# Reshaping an antibody against a cyanobacterial capsid protein

The starting design is an antibody Fv that lies across the beta strands of a capsid protein from Cyanobacteriota.

Target: MSTLNQLNAIDETLFTELTAEQSEIVEGGMFLKIYSIESVVSRADVAGADDAYIKFQGNKVWGDKTMSTGDVRSVNVLRYFDKTFETVSLFDEDWGRDDHLGSFTVSRPTNGLAVASVSGSGSKYNVYYEVYA

Starting design: VH: EVKLLESGGGLVKPGGSLKLSCTASGIDFEESHLSWVRQIPEKRLEWVASIYLFDKTRYPDSVAGRFTISRDNVRNILYLQMSSLRSEDTALYYCARLPQLDYWGQGTLVTVSS VL: DIVMTQAAFSNPVTLGTSASISCRSTKSVVHDNDNYQLYWYLQKPGQSPQLLIYQADIRASGVPNRFSSSGSGTDFTLRISRVEAEDVGVYYCAQSYQLRLTFGGGTKLEIK

Predicted structure:
């Protein structure tokens, strides 16, 4: 018996409902599509702006891109995940140190375009995305 | 300097169609989220349509299925195709930049009347 | 959809004094992490709306610091500390929670 798929269904039970254990399937996982990000406020503007990048599943999947307050940037990243949920994290690369700009979780289909608003290190960003099966 | 300029308004009968345009300069059009907002003369503002990168769109229920927002990233023109027009669609139509609506055009008037 | 409610008129004010304009929403307009999707606009006579405040309390570029906004949950207030003649117009609040925008009916600021 595949413990991976059944465990995913069990994890979903903790959050009520979900993709129950015997389906898991199995099951299918989900696709995450990140369309764009937008700086609502960029904090780190010493001689420039945030150098933003995105991590997902331990990997940098986009960036680095300069982001000043008000900027919108195309991301256009598609990733598969099969855990109950995964975290999308934004970072600012600055002088060898990276500041966390915020994170959000993805778990269920969004039924069309969604937005996540994240904050960290004095910055605020909007991330435009979809999750689907 | 950012400039948004609407055109294409006019008088149209109920049930008719009209296509509005908004030309944009001074912004990175291809990397912008854009919208149409209308204003009933002297009064209420009402959101009509939004378009995000990769042509993802959103509409309020009042116009869903009747209006279509689109854009031409080569010519930097935002469009609103309106169909099945009703008298309550009479308004001044603005294009504006999302999410804060920090830039607005001057509007183009649409009058739906017999 | 979230309904935004404003009174149609403010109390008339004397130039140089303070004014307050209220806005109420039928539901909370906050995303996670206390990110309010609330905005204030001024429409001066004969002009298009212009952004004053976003994120409930951040002034847009070029907006004087005599404009401020406060509130939480469903109740928000725009304050103008030293009203000037060019502040005359209609003030709108708006929200964009879940990418569905709605506007208040506008409050007209009147000078005595």

Numbering is sequential along each chain, and antibody residues are labelled heavy or light. In CDR-H2, heavy Tyr52, Leu53 and Phe54 cover a patch that includes target Tyr35, Val72, Leu113 and Tyr128, while heavy Lys56 forms a salt bridge with target Glu130. The light chain sits alongside, against target Val40, Val115, Ser117 and Lys124.

All structures and outcomes here are computed estimates that await experimental confirmation.

## Heavy L53V and L98Y, light Y54G

This candidate ranks lower than the starting design, which remains the baseline. The shorter heavy Val53 keeps target Val72 but loses Ser36 and Ser74. Light Gly54 gives up tyrosine's contact with target Val40, and heavy Tyr98 only grazes target Tyr128. Lost packing may outweigh the hydrogen bonds gained elsewhere.

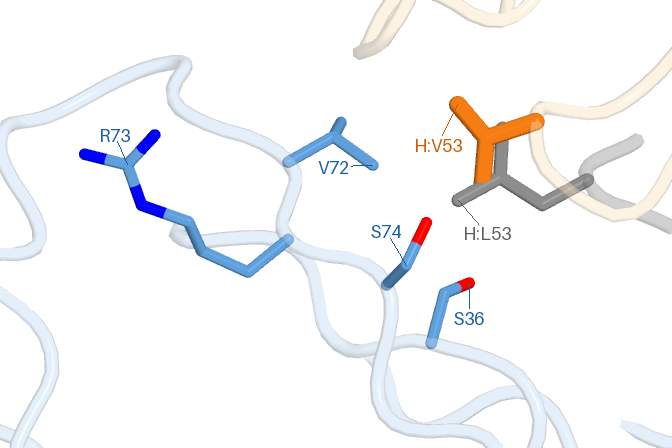
Heavy L53V near target Ser36, Val72 and Ser74, with the old side chain gray, the new one orange and target residues blue. These views use one predicted model apiece and draw its polar contacts as dashes; some don't hold up in repeat predictions, and the text doesn't count them.

## Heavy H33I and F54L, light D34G

The result is far inferior by the score. In the baseline, heavy His33 hydrogen-bonds to target Ser36, heavy Phe54 rests on target Tyr35, Ser74 and Asn76, and light Asp34 brushes target Lys124. The candidate cannot be placed reliably, so the cause stays open.

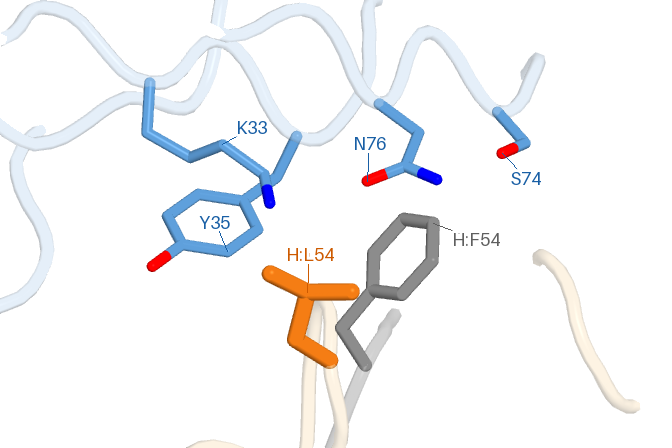
Heavy F54L overlaid on the baseline pose, near target Tyr35, Ser74 and Asn76.

## Heavy E31P, F54T and P99T

These mutations are predicted to destabilize the complex greatly. Proline cannot mimic heavy Glu31, which hydrogen-bonds to the backbone of target Ser74. The threonines replace the heavy Phe54 ring and heavy Pro99, which leans on target Glu38. No dependable pose emerges to show which change matters.

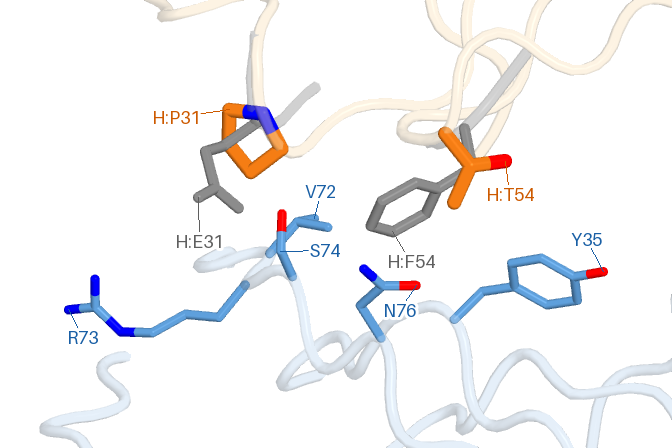
Heavy F54T and E31P beside target Tyr35, Arg73, Ser74 and Asn76.

## Heavy F54L and R58K, light D34S

This combination ranks far lower. Heavy Leu54 keeps target Tyr35 and Asn76 but loses Ser74, while heavy Lys58 preserves arginine's hydrogen bond to the target Leu113 backbone. Light Ser34 drops a faint contact with target Lys124, light Gln55 loses its bond to that lysine, and heavy Lys56 leaves target Leu113. These modest changes do not readily explain so large a fall.

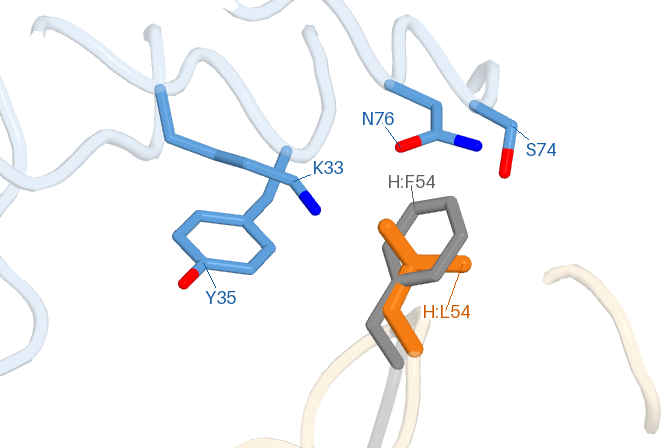
Heavy F54L with target Lys33, Tyr35, Ser74 and Asn76.

## Heavy L53P, R58Q and P99S

The candidate is superior by the score and becomes the baseline. Its mutated sites actually touch less: heavy Pro53 loses target Val72, heavy Gln58 gives up the backbone bond to target Leu113, and heavy Ser99 only skims target Glu38.

Elsewhere, heavy Glu31 gains a hydrogen bond to target Ser74, heavy Gln100 bonds to the target Val40 backbone, and heavy Phe54 reaches target Val75. Proline restricts the backbone, so adding one and removing another may let the loops settle differently.

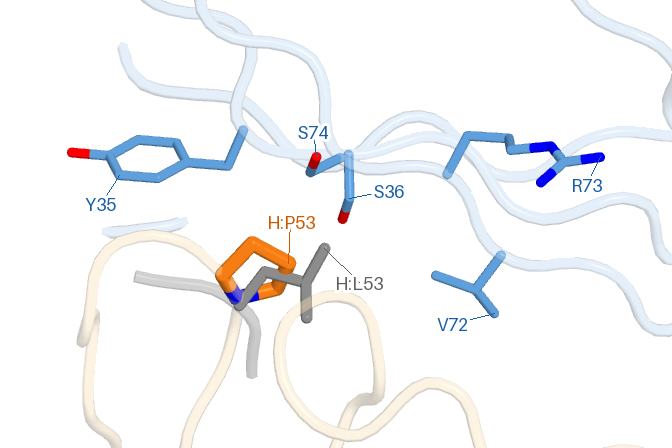
Heavy L53P near target Ser36, Val72 and Ser74.

## Heavy H33I and L98G, light N35F

Predicted to stabilize the complex, all three mutations carry forward. Where light Asn35 touched only target Ser117, phenylalanine also spans Val40, Val118, Lys124 and Tyr125. Heavy Ile33 keeps target Tyr128 but loses Val72 and the bond to Ser36. Heavy position 98 makes no lasting contact before or after, yet neighbouring heavy Ser99 now hydrogen-bonds to target Glu38. Both the ring and this bond plausibly help, though neither is tested alone.

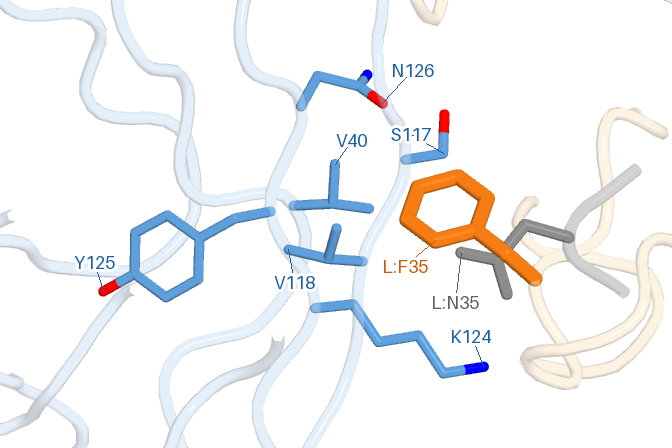
Light N35F among target Val40, Ser117, Val118, Lys124 and Tyr125.

## Heavy S99Y, light Y36I and L99A

This candidate ranks far below the baseline. Heavy Tyr99 trades the bond to target Glu38 for contact with Tyr128. Light Leu99 covered target Leu113, Ala114, Val115 and Tyr128, whereas alanine reaches only Leu113. Light position 36 has no persistent contact either way. The missing bond and shrunken hydrophobic patch are both likely costs.

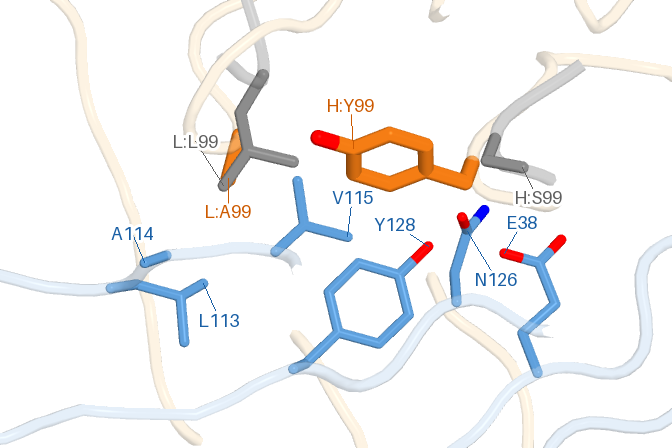
Light L99A and heavy S99Y with target Glu38, Leu113, Val115 and Tyr128.

## Heavy E31L and S99G, light F35Y

By the score, this trio is far inferior. It removes the side chains of heavy Glu31 and Ser99, which hydrogen-bond to target Ser74 and Glu38 respectively, and adds a hydroxyl to light Phe35. Lost polar contacts may be responsible, but the new pose is too uncertain to tell.

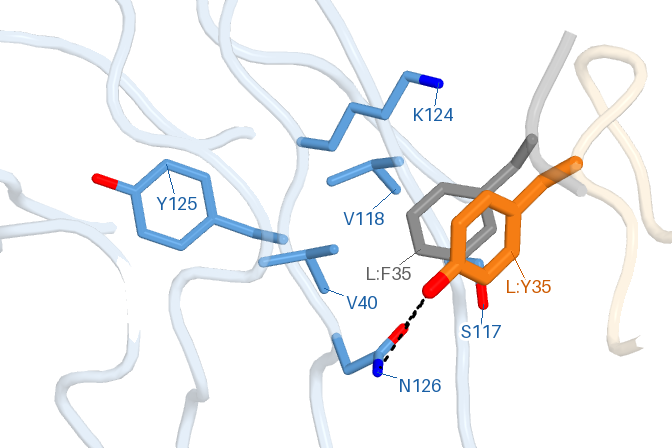
Light F35Y near target Val40, Ser117 and Lys124.

## Heavy F54W and S99E, light F35I

A large destabilization is predicted, with no trustworthy pose. Heavy Glu99 could bring a negative charge toward target Glu38, serine's former partner. Heavy Trp54 needs more room than the phenylalanine beside target Tyr35, and light Ile35 lacks the flat ring that covered target Val40 and Lys124.

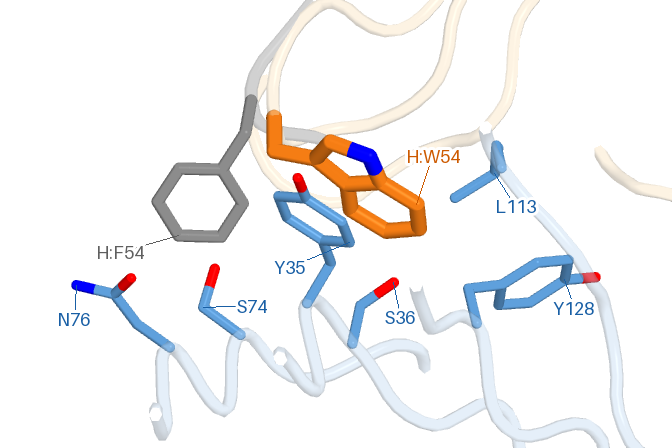
Heavy F54W overlaid on the baseline pose, near target Tyr35, Ser74 and Asn76.

## Heavy F54L, light Q37F

This pair ranks higher and joins the baseline. Light Phe37 lies against target Ser117 where glutamine made a hydrogen bond, and light Asn33 loses its bond to that serine's backbone. Heavy Leu54 keeps target Tyr35 and Asn76 while releasing Ser74. Heavy Ile33 and Pro53 now reach target Val72, and heavy Gln58 meets target Leu113.

Broader packing may repay the lost bonds. Heavy F54L also appeared in two much poorer candidates, so the accompanying residues evidently matter.

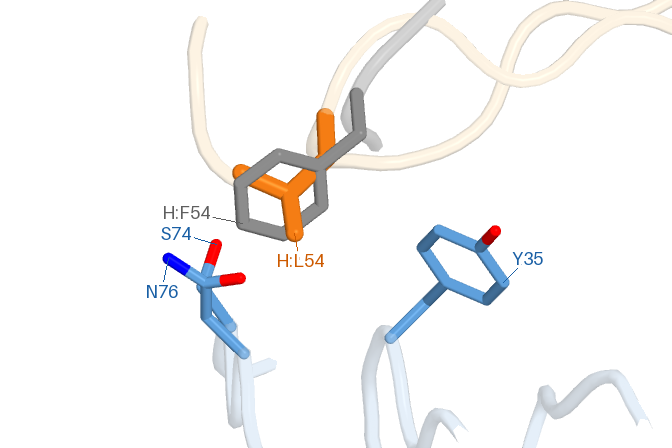
Heavy F54L beside target Tyr35, Ser74 and Asn76.

## Heavy P53W and S99N

The candidate is far inferior by the score. Heavy Trp53 retains proline's contacts with target Ser36 and Val72, adds a bond to Ser36 and reaches Tyr128. However, heavy Asn99 bonds to target Tyr128 instead of Glu38, and heavy Glu31 and Ile33 lose packing along target Val72 to Ser74. The bulky indole may gain its contacts at its neighbours' expense.

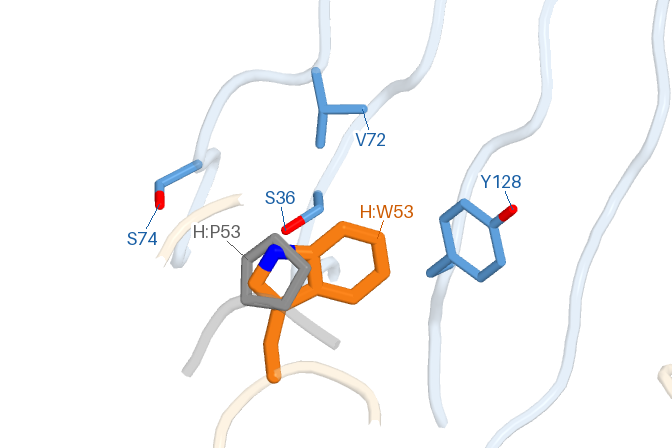
Heavy P53W with target Ser36, Val72, Ser74 and Tyr128.

## Heavy Y52N and S99N

Together these rank far lower. The asparagines replace heavy Tyr52, whose ring lay on target Leu113 and Tyr128, and heavy Ser99, which bonded to target Glu38. Either loss could matter, but the new contacts cannot be modelled reliably.

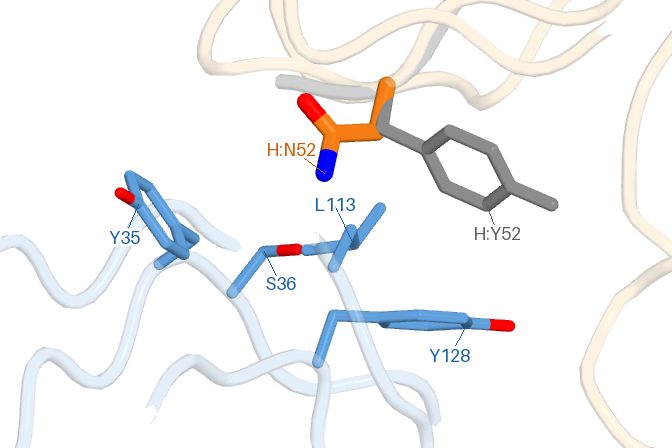
Heavy Y52N overlaid on the baseline pose, near target Leu113 and Tyr128.

## Heavy Y52I, light F35R

This candidate ranks about level, and the baseline stays. Heavy Ile52 keeps target Leu113 and Tyr128 and adds Tyr35, suggesting that an aliphatic side chain can serve here. Light Arg35 loses phenylalanine's packing and puts a positive charge near target Lys124. Light Asp34 and Gln55 lose hydrogen bonds, while light Gln98 gains contacts with target Ala114 and Val115. Gains and losses may cancel.

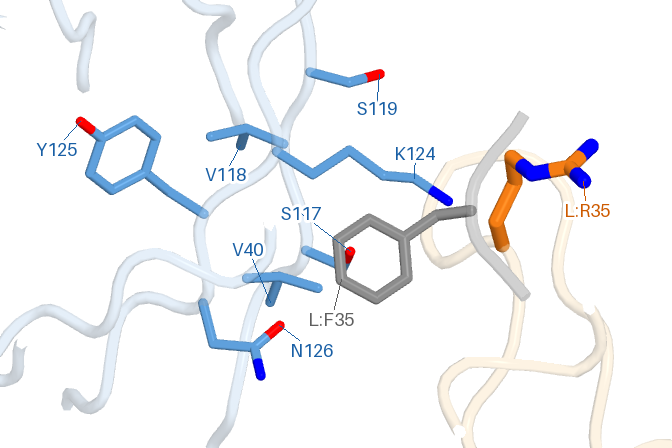
Light F35R near target Val40, Ser117, Ser119 and Lys124.

## Heavy Y52A and S99T, light F35D

These mutations are predicted to destabilize the complex severely, and the pose is uncertain. Heavy Ala52 is probably too small to replace tyrosine against target Leu113 and Tyr128. Heavy Thr99 adds a methyl beside the hydroxyl that bonded to target Glu38. Light Asp35 sacrifices the aromatic ring, and any attraction to target Lys124 fails to rescue the combination.

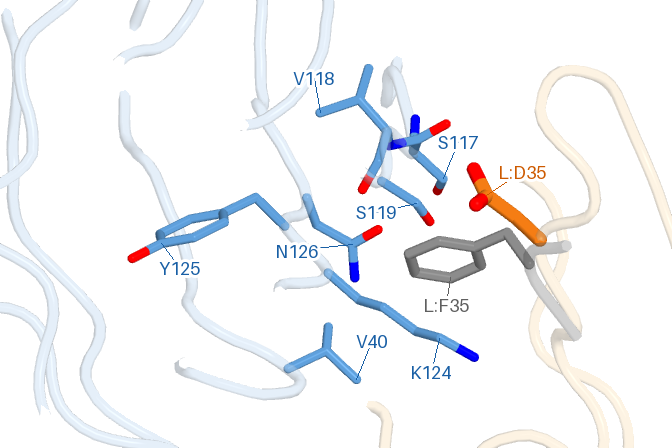
Light F35D overlaid on the baseline pose, near target Val40, Ser117 and Lys124.

## What the predictions favor

The best design ranks far higher than the start. It carries heavy H33I, L53P, F54L, R58Q, L98G and P99S, with light N35F and Q37F.

Final design: VH: EVKLLESGGGLVKPGGSLKLSCTASGIDFEESILSWVRQIPEKRLEWVASIYPLDKTQYPDSVAGRFTISRDNVRNILYLQMSSLRSEDTALYYCARGSQLDYWGQGTLVTVSS VL: DIVMTQAAFSNPVTLGTSASISCRSTKSVVHDNDFYFLYWYLQKPGQSPQLLIYQADIRASGVPNRFSSSGSGTDFTLRISRVEAEDVGVYYCAQSYQLRLTFGGGTKLEIK

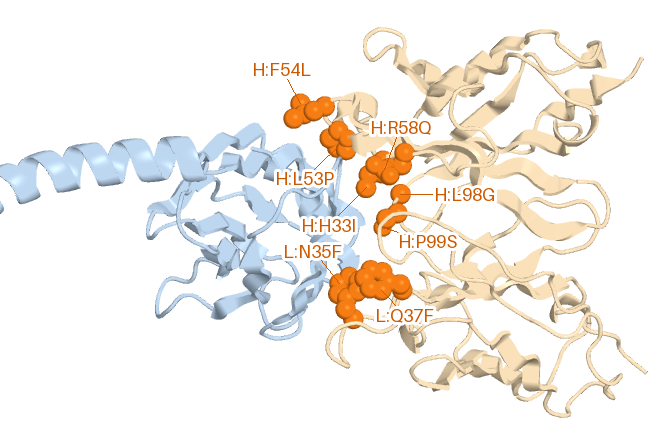
The final complex, with the target pale blue, the binder pale orange and side chains that differ from the start as orange spheres.

Because mutations always came in groups, individual preferences are inferences. The predictions favor broad hydrophobic cover: a sizeable side chain at heavy 52 and leucine at light 99 over target Leu113 and Tyr128, and aromatic rings at light 35, 37 and 54 around target Val40, Ser117 and Lys124. Nonpolar heavy Ile33, Pro53 and Leu54 suit the region around target Val72 and Tyr35.

They also favor polar anchors: heavy Glu31 to target Ser74, heavy Lys56 to target Glu130, and the small hydroxyl-bearing heavy Ser99 to target Glu38. Every candidate that replaced this serine ranks far lower. Other changes to avoid are tryptophan at heavy 53 or 54, and trimming heavy Tyr52, light Tyr54 or light Leu99 to a small residue.